# A nanobody against a GNAT family acetyltransferase, one mutant at a time

The target is a GNAT family acetyltransferase from Bacteroidota; the stretch used here may be one domain of it.

Target sequence: MDIEQINEEKKGLFKAVEDGKVAGEMTYVWAGPDKLIIDHTEVSPDFSGKGVGKKLVLEAVQYARAKRVKILPLCPFAKSVFDKNPDLQDVLF

Starting nanobody, numbered sequentially along the chain: QVKLQESGGGLVQPGGSLRLSCASSVPLSKFNLVGWYRQAPGKQRELVAGIMSGGRGLYADSVKGRFTISRDDAKNTVFLQMNSLTTEDTAVYYCNAISKKDKRAVFYWGQGTQVTVSS

Backbone model:
């Protein structure tokens, strides 16, 4: 499973792809240069139960650490991942 | 149509205080996050402070301990109390609100109010 990122000036997304098929997508918007708001996470029903949503959040966390950015999870799924994983609190806004 | 109206900006000496207000044309319960951005000359617009629908305040590190955000739902108004101001706080301050519409974040902006900290 490969996760790609498309980052634009005001928004972006992470997309999980497996066997040429989109397994899931997580969208975000920028709130200034150093704050990233995750607003939506969606996983294809064909890939349910495979941890795709968590992998998307972890990829965003890795990105945020590398860029010294903080994450505000407005998306309920993304918020639940941060709530259940205290080791991610270093990038939580 | 959502409208955000800032007030309370002005000229103040270093060490002084100002209180910014942002009045919303709709109930604040329509928003997930309401807050303040600022833009100093030659700099990018940055998030200064925000308040969540549940009342949790969020602050940029540069203002933590000096600024306090609050809300009055009966008046549809959000406030930013700014204490211990320095020249580095000089900027145009914009009220901002975020709601989720069709699963996406939608931003609403005020016109901005100038804050100038100068001796």
């Amino acid at each position: 499973m490969d996760i790609e990122q498309i980052n634009e000036e005001k928004k972006g997304l992470f997309k999980a792809v497996e066997d040429g098929k989109v397994a899931g997508e997580m969208t975000y918007v920028w709130a200034g240069p150093d704050k990233l708001i995750i607003d939506h996470t969606e996983v294809s029903p064909d890939f349910s139960g495979k941890g795709v949503g968590k992998k998307l959040v972890l990829e965003a966390v890795q990105y945020a650490r590398a860029k010294r950015v903080k994450i505000l999870p407005l998306c309920p799924f993304a918020k639940s991942v941060f709530d259940k994983n205290p080791d991610l609190q270093d990038v939580l806004f | 149509q959502v409208k955000l109206q800032e007030s309370g900006g002005g000229l103040v000496q270093p060490g002084g205080s100002l209180r910014l207000s942002c009045a919303s044309s709709v109930p604040l319960s329509k928003f997930n996050l309401v807050g303040w951005y600022r833009q100093a000359p030659g700099k990018q617009r940055e998030l200064v402070a925000g308040i969540m629908s549940g009342g949790r305040g969020l602050y940029a590190d540069s203002v933590k301990g000096r600024f306090t955000i609050s809300r009055d739902d009966a008046k549809n108004t959000v406030f930013l109390q700014m204490n211990s101001l320095t020249t580095e706080d000089t900027a145009v301050y914009y009220c901002n609100a975020i709601s989720k519409k069709d699963k996406r974040a939608v931003f609403y902006w005020g016109q901005g109010t100038q804050v100038t900290v100068s001796s």

Structures and outcomes alike are computed, not measured: each effect described here rests on how favorably a structure prediction model rates the interface.

1. The first mutant carries the substitution L33V, in CDR1 of the nanobody, and it is predicted to bind far more weakly than the parent sequence, which at this point is the starting nanobody. In the parent, L33 makes only slight contact with the target's L72, a strand residue. With V33 in its place, the model no longer settles on a binding arrangement it trusts, so there are no new contacts to read. Valine is also greasy but smaller than leucine, so the loss may reflect space that it fills less well. The parent sequence stays unchanged.

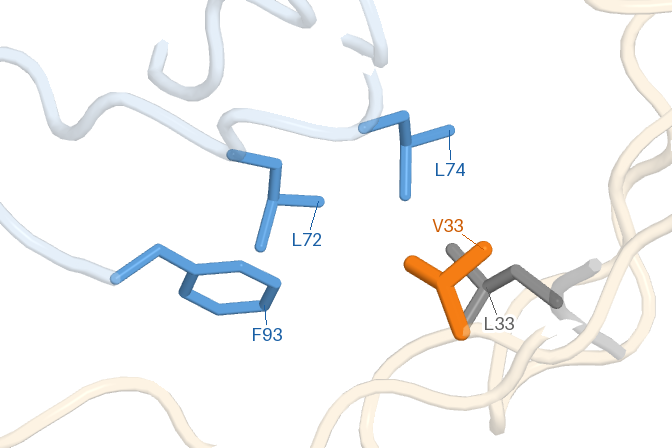
Close-up of L33V near target residues L72, L74 and F93, with the old side chain in gray, the new one in orange and the target in blue. Here and below, any dashes link polar atoms that lie close in one sampled model; the text counts only contacts that most of the models share.

2. The next mutant combines G57T in CDR2 with K100L in CDR3, and the pair is predicted to bind more tightly than the parent sequence. Residue 57 has no steady contact with the target before or after. At 100, the lysine side chain hydrogen-bonds to the backbone of the target's D39 and packs against L74; the leucine gives up that hydrogen bond and keeps the packing. Elsewhere, L47 gains a backbone-to-backbone hydrogen bond with A31, and the backbone of K103 gains one to H40, while A105 loses its packing on V29. A plausible inference is that an uncharged, greasy side chain suits L74 better than a charged one, but the two substitutions were made together and their shares can't be separated. Both are carried into the parent sequence.

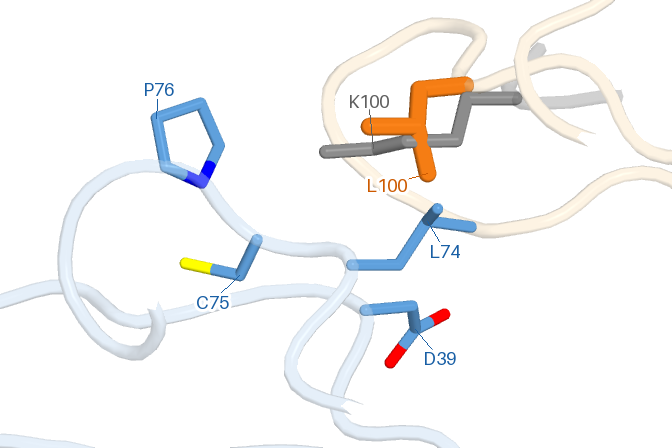
Close-up of K100L near target residues D39, L74, C75 and P76.

3. G54S, a substitution in CDR2, is predicted to be harmless: the mutant scores about level with the parent sequence. Neither the original glycine nor the serine has a steady contact with the target. Serine adds a small polar side chain, but at a position that doesn't meet the acetyltransferase there is little for it to improve or spoil, which probably accounts for the flat result. The parent sequence keeps G54.

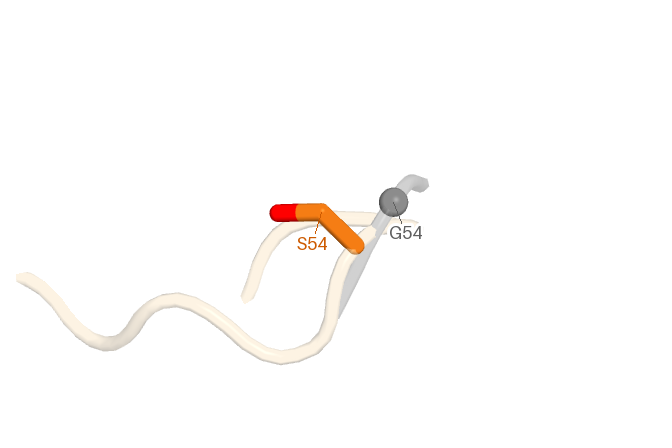
Close-up of G54S, with no target residue near enough to be drawn.

4. D102N, in CDR3, leaves the predicted binding about where it was. The substitution removes a negative charge while keeping the side chain nearly the same size. Neither D102 nor N102 holds a steady contact with the target, so the charge seems to matter little here, at least as the model sees it. This is a useful reminder that belonging to CDR3 doesn't by itself make a residue part of the interface. D102 stays in the parent sequence.

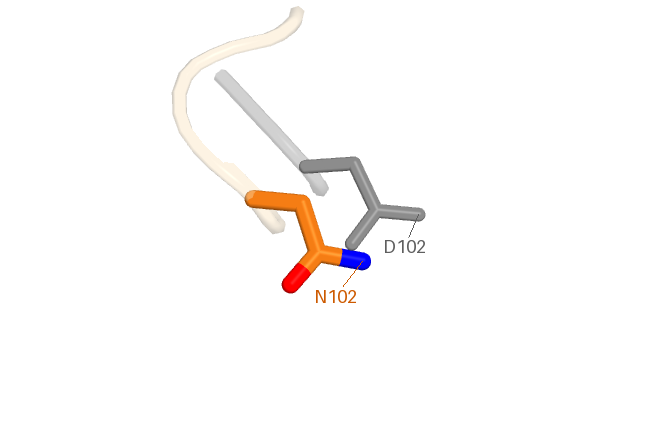
Close-up of D102N, with no target residue near enough to be drawn.

5. With K101I, again in CDR3, the mutant scores neither clearly above nor clearly below the parent sequence. A long, charged side chain becomes a greasy one, yet residue 101 has no steady contact with the target in either form. Two contacts do appear elsewhere: L47 now packs on A31, and L100 reaches P76. Neither comes with a better predicted result, so a longer list of contacts is not the same thing as a stronger interface. K101 is kept.

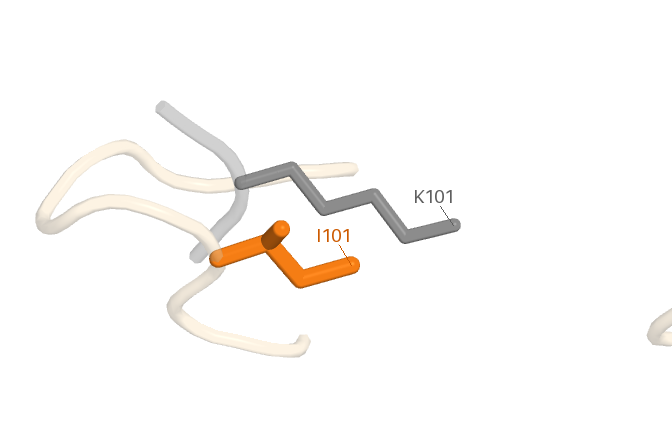
Close-up of K101I, with no target residue near enough to be drawn.

6. K103S, also in CDR3, is predicted to be harmless, with binding about equal to that of the parent sequence. K103 meets the target's H40, a strand residue, in two ways: its backbone makes a hydrogen bond to H40, and its side chain packs there. Serine is much smaller and loses the packing, but the backbone hydrogen bond remains. Since that bond doesn't come from the side chain, its survival may be why the exchange costs so little. The parent sequence retains K103.

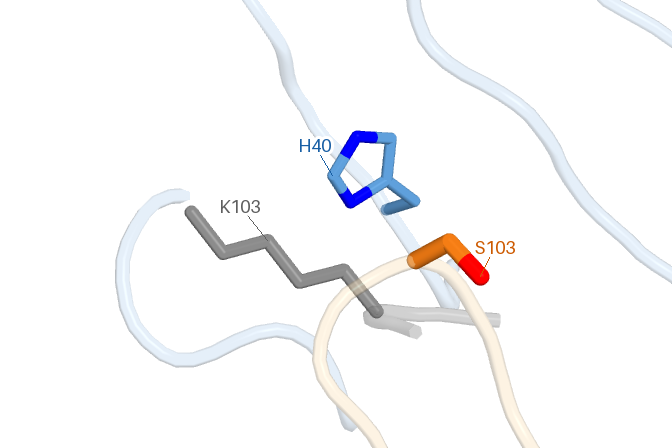
Close-up of K103S near target residue H40.

7. This mutant joins L58I in CDR2 with A105M in CDR3, and it is predicted to bind far more weakly than the parent sequence. Beforehand, L58 packs on the target's L72 and F93, while A105 packs on D39 and makes a backbone hydrogen bond to it. Afterward the model offers no reliable placement of the nanobody, so the fate of each contact can't be followed. Methionine is much larger than alanine, and crowding beside D39 is a reasonable suspicion. Still, L58I came along with it, and this mutant alone can't say which substitution does the damage. Neither is carried forward.

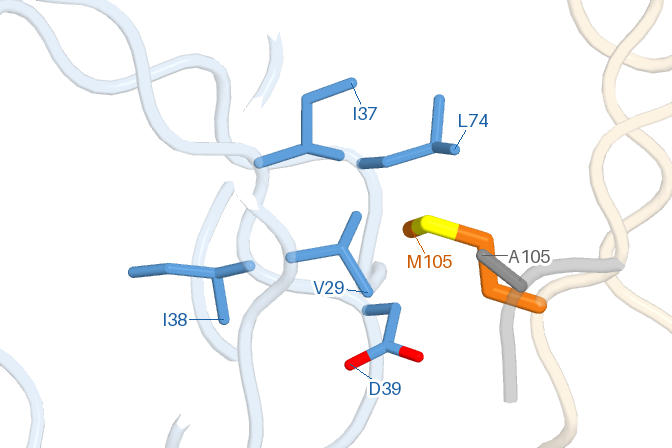
Close-up of A105M, laid onto the earlier design's pose, near target residues V29, I37, I38, D39 and L74.

8. R104Q, in CDR3, scores about the same as the parent sequence. The arginine only grazes three target strand residues, T27, D39 and H40, and the glutamine has no steady contact at all. One might expect a positive charge near the acidic D39 to be valuable, but no salt bridge forms in the parent's modelled structure. With so little contact to lose, a neutral outcome is unsurprising. R104 remains in the parent sequence.

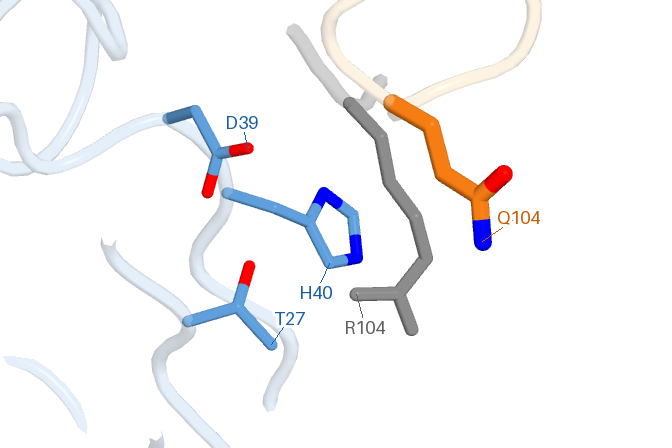
Close-up of R104Q near target residues T27, D39 and H40.

9. Here R104Q returns together with N32R, a substitution in CDR1, and the mutant is predicted to bind more weakly than the parent sequence. N32 packs on the target's L74, and R32 still does. Q104 now packs on H40, and F107 gains packing on I37, but M52 loses its contact with L72 and L100 loses its contact with L74. Because R104Q alone is predicted to be harmless on this same parent, the penalty points to N32R, at least when Q104 is present. Arginine is larger than asparagine and charged, so it may crowd the greasy contacts around it. The parent sequence stays as it was.

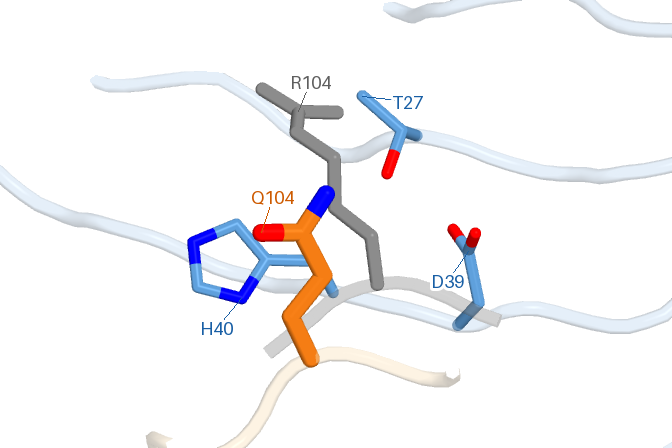
Close-up of R104Q, from the mutant that also carries N32R, near target residues T27, D39 and H40.

10. M52L, in CDR2, is predicted to be helpful, and the mutant scores above the parent sequence. The contact itself looks the same on paper: methionine packs on the target's L72, and so does leucine. The listed contacts therefore don't explain the gain. What can be said is that both side chains are greasy, as suits a leucine partner, and that the model prefers the branched one here. L52 joins the parent sequence.

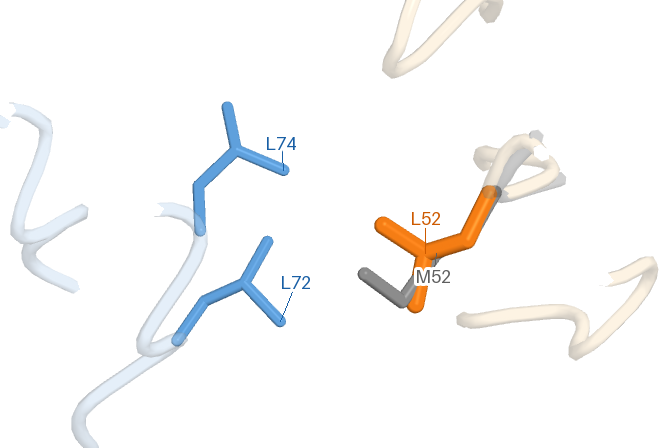
Close-up of M52L near target residues L72 and L74.

11. L100F, in CDR3, brings no clear change in predicted binding. L100 packs on the target's L74; the larger, aromatic phenylalanine packs on L74, C75 and P76. Q44 also gains packing on G32, while the nanobody's D61 comes close to the target's D34, placing two negative charges near each other. That repulsion may offset some of the added packing, though this is only an inference. L100 stays in the parent sequence.

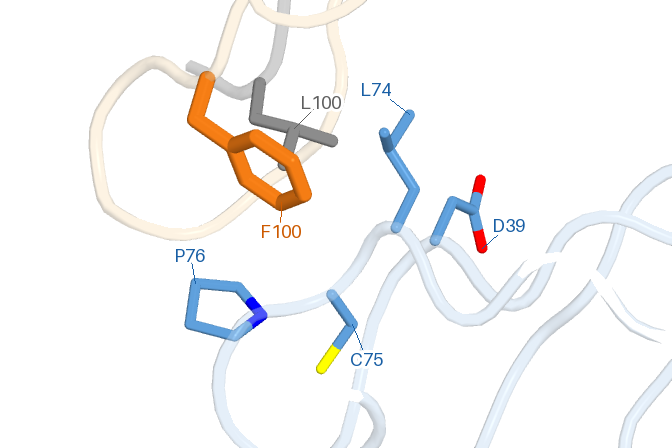
Close-up of L100F near target residues D39, L74, C75 and P76.

12. Two substitutions come together in this mutant, Y59I in CDR2 and L100N in CDR3, and it is predicted to bind far more weakly than the parent sequence. Y59 only skims the target's F93, and I59 has no steady contact. At 100, the polar asparagine gives up L74 and packs on P76 instead. Several contacts are gained: Q44 packs on G32, A105 makes a backbone-to-backbone hydrogen bond with D39, and F107 packs on I37. They don't rescue the result. Replacing a greasy side chain with a polar one beside L74 is a likely contributor, but Y59I can't be cleared of blame. Both are dropped.

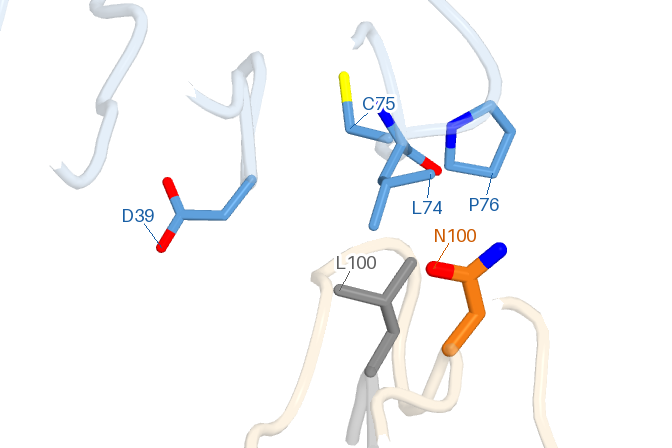
Close-up of L100N near target residues D39, L74, C75 and P76.

13. L33W takes CDR1 position 33 in the opposite direction from L33V, toward a much larger side chain, and it too is predicted to bind far more weakly than the parent sequence. L33 now lightly touches both L72 and L74 of the target. With W33 the model can't commit to a binding arrangement. Tryptophan may simply be too bulky for the space that leucine occupies. As valine also fails here, greasiness alone evidently isn't enough to satisfy the position. L33 is kept.

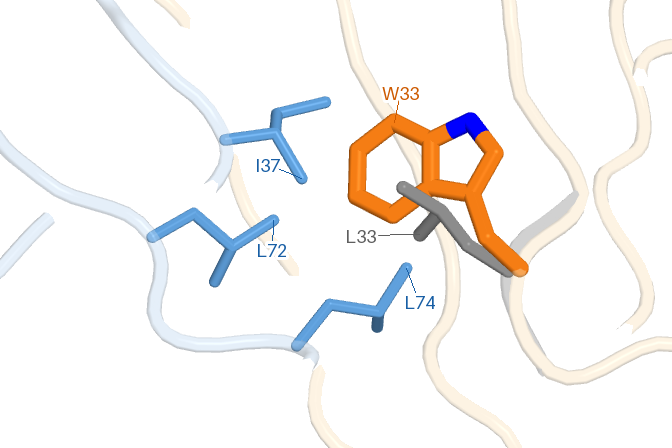
Close-up of L33W, laid onto the earlier design's pose, near target residues I37, L72 and L74.

14. R104T, in CDR3, is predicted to be harmless, leaving the mutant level with the parent sequence. The arginine makes only glancing contact with the target's D39, and the shorter, uncharged threonine makes an equally slight one with H40. Together with R104Q, this suggests that neither the length nor the charge of arginine matters much at 104. The parent sequence keeps R104.

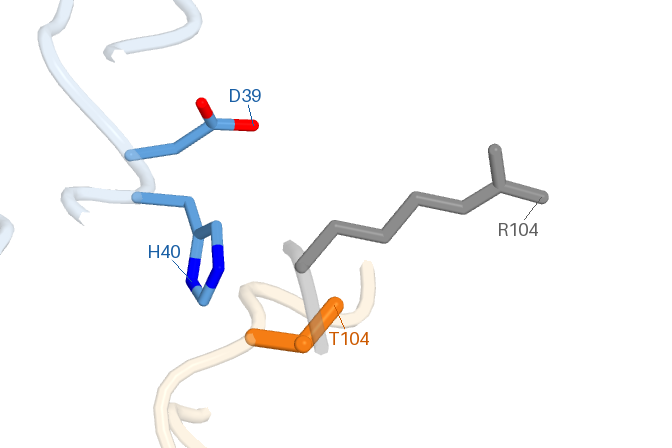
Close-up of R104T near target residues D39 and H40.

15. I98M and A105I, both in CDR3, are made together, and the mutant is predicted to bind more weakly than the parent sequence. I98 packs on the target's L74, whereas M98 packs on I37. A105 packs on D39 and makes a backbone hydrogen bond to it; I105 packs on D39 and L74, but that hydrogen bond is gone. L100 also loses its packing on L74. Isoleucine is bulkier than alanine and may be pushing its surroundings aside, though the pair can't be split into separate effects. Neither substitution is kept.

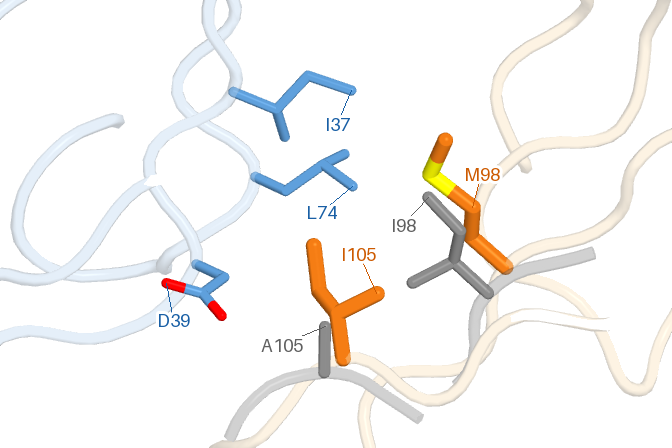
Close-up of I98M and A105I near target residues I37, D39 and L74.

16. A105V and F107I, a second pair in CDR3, give a mutant predicted to bind far more weakly than the parent sequence. Beforehand, A105 packs on the target's D39 and hydrogen-bonds to it through its backbone, while F107 packs on V29. Afterward no dependable complex is predicted. Valine adds bulk at 105, and isoleucine removes an aromatic ring at 107; either could be responsible, or both. The parent sequence retains A105 and F107.

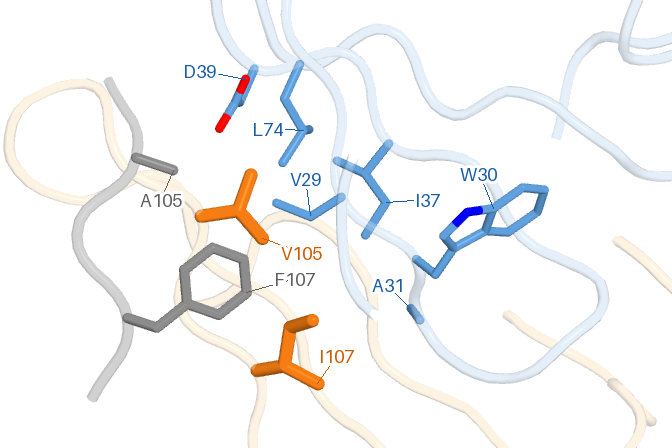
Close-up of A105V and F107I near target residues V29, W30, A31, I37, D39 and L74.

17. K103Q, in CDR3, scores about the same as the parent sequence. The backbone hydrogen bond from residue 103 to the target's H40 is present with lysine and with glutamine alike. As with K103S, the positive charge can go without a predicted penalty, which fits a contact made by the backbone and not the side chain. K103 stays.

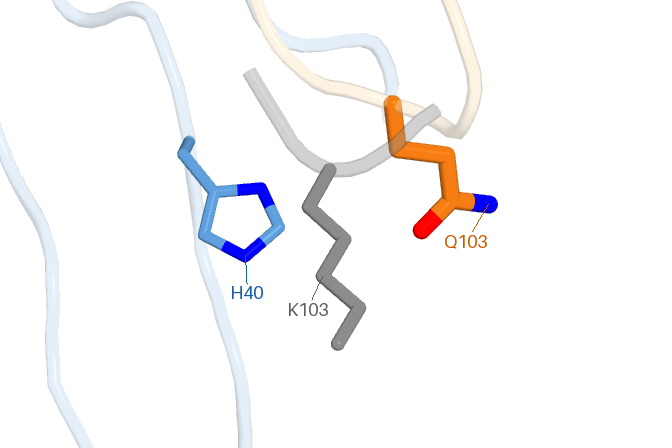
Close-up of K103Q, with the old binder laid onto the new pose, near target residue H40.

18. I98T, in CDR3, is predicted to bind far more tightly than the parent sequence. This happens even though the direct contact shrinks: I98 packs on the target's L74, and T98 hardly meets it. The changes lie around it. L100 gains packing on D39, and the nanobody's E46 forms a salt bridge with K35, although it also sits near the like-charged D34. The backbone hydrogen bond from K103 to H40 is lost. Threonine is smaller and more polar than isoleucine, which may let neighboring residues settle better, but the contacts don't prove it. T98 enters the parent sequence.

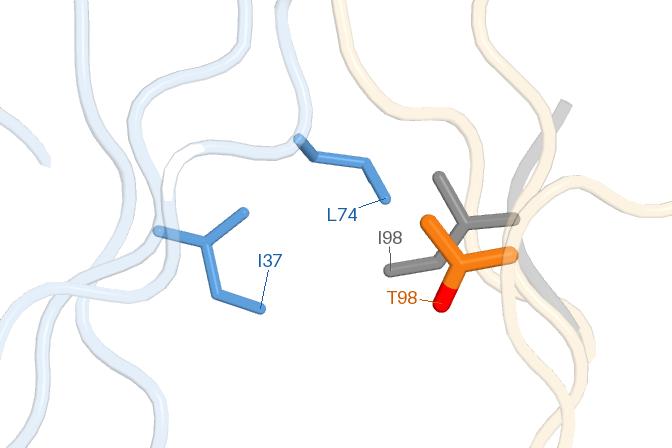
Close-up of I98T near target residues I37 and L74.

19. L33Q returns to CDR1, and the mutant is predicted to bind far more weakly than the parent sequence. L33 touches L72 and L74 only lightly, while Q33 actually packs on L74. The nanobody as a whole shifts on the target, however, so one added contact says little. Glutamine is close to leucine in size but polar, and that polarity is a likely problem beside two leucines. L33 is retained.

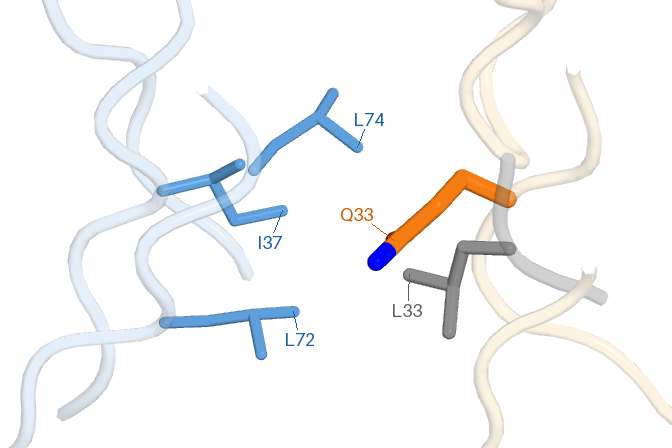
Close-up of L33Q near target residues I37, L72 and L74.

The best design overall is therefore the parent sequence as it stands after I98T, carrying G57T, K100L, M52L and I98T. It is predicted to bind far more tightly than the starting nanobody.

Best design: QVKLQESGGGLVQPGGSLRLSCASSVPLSKFNLVGWYRQAPGKQRELVAGILSGGRTLYADSVKGRFTISRDDAKNTVFLQMNSLTTEDTAVYYCNATSLKDKRAVFYWGQGTQVTVSS

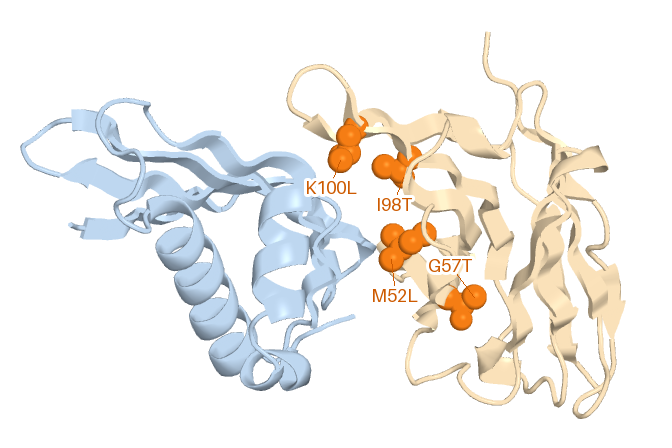
The whole final complex, with the target in pale blue, the nanobody in pale orange and the side chains that differ from the start as orange spheres.

What does this target want from a binder? The predictions favor a greasy surface facing L72, L74 and F93. L52 and L58 supply it from CDR2, L100 from CDR3 and L47 from the framework. At 52, leucine is favored over methionine. At 100, leucine and phenylalanine score alike, while lysine and asparagine appear only in less favored sequences, each time alongside another change. Position 33 is the strictest: valine, tryptophan and glutamine are all predicted to be very harmful, so leucine should stay, however modest its contacts look.

Along the strand residues V29 and D39, the predictions favor keeping A105 small and F107 aromatic. Methionine, isoleucine and valine at 105 all appear in weaker mutants, but always with a partner substitution, so this is a caution and not a proof. At 98, a small polar threonine is strongly favored over isoleucine. At 32, a neutral asparagine looks safer than a bulky, charged arginine.

Polar contacts complete the modelled interface: the R56 side chain hydrogen-bonds to the backbone of F93, E46 pairs with K35, and K103 pairs with E42. None of these three pairings was tested directly in the final design; serine and glutamine at 103 were harmless, but in an earlier parent. Positions 54, 101, 102 and 104 tolerate the changes tried, so they offer freedom and little predicted gain. Above all, the predictions favor judging a substitution by what it does to the whole interface, since the largest gain comes from a residue that gives up most of its own contact.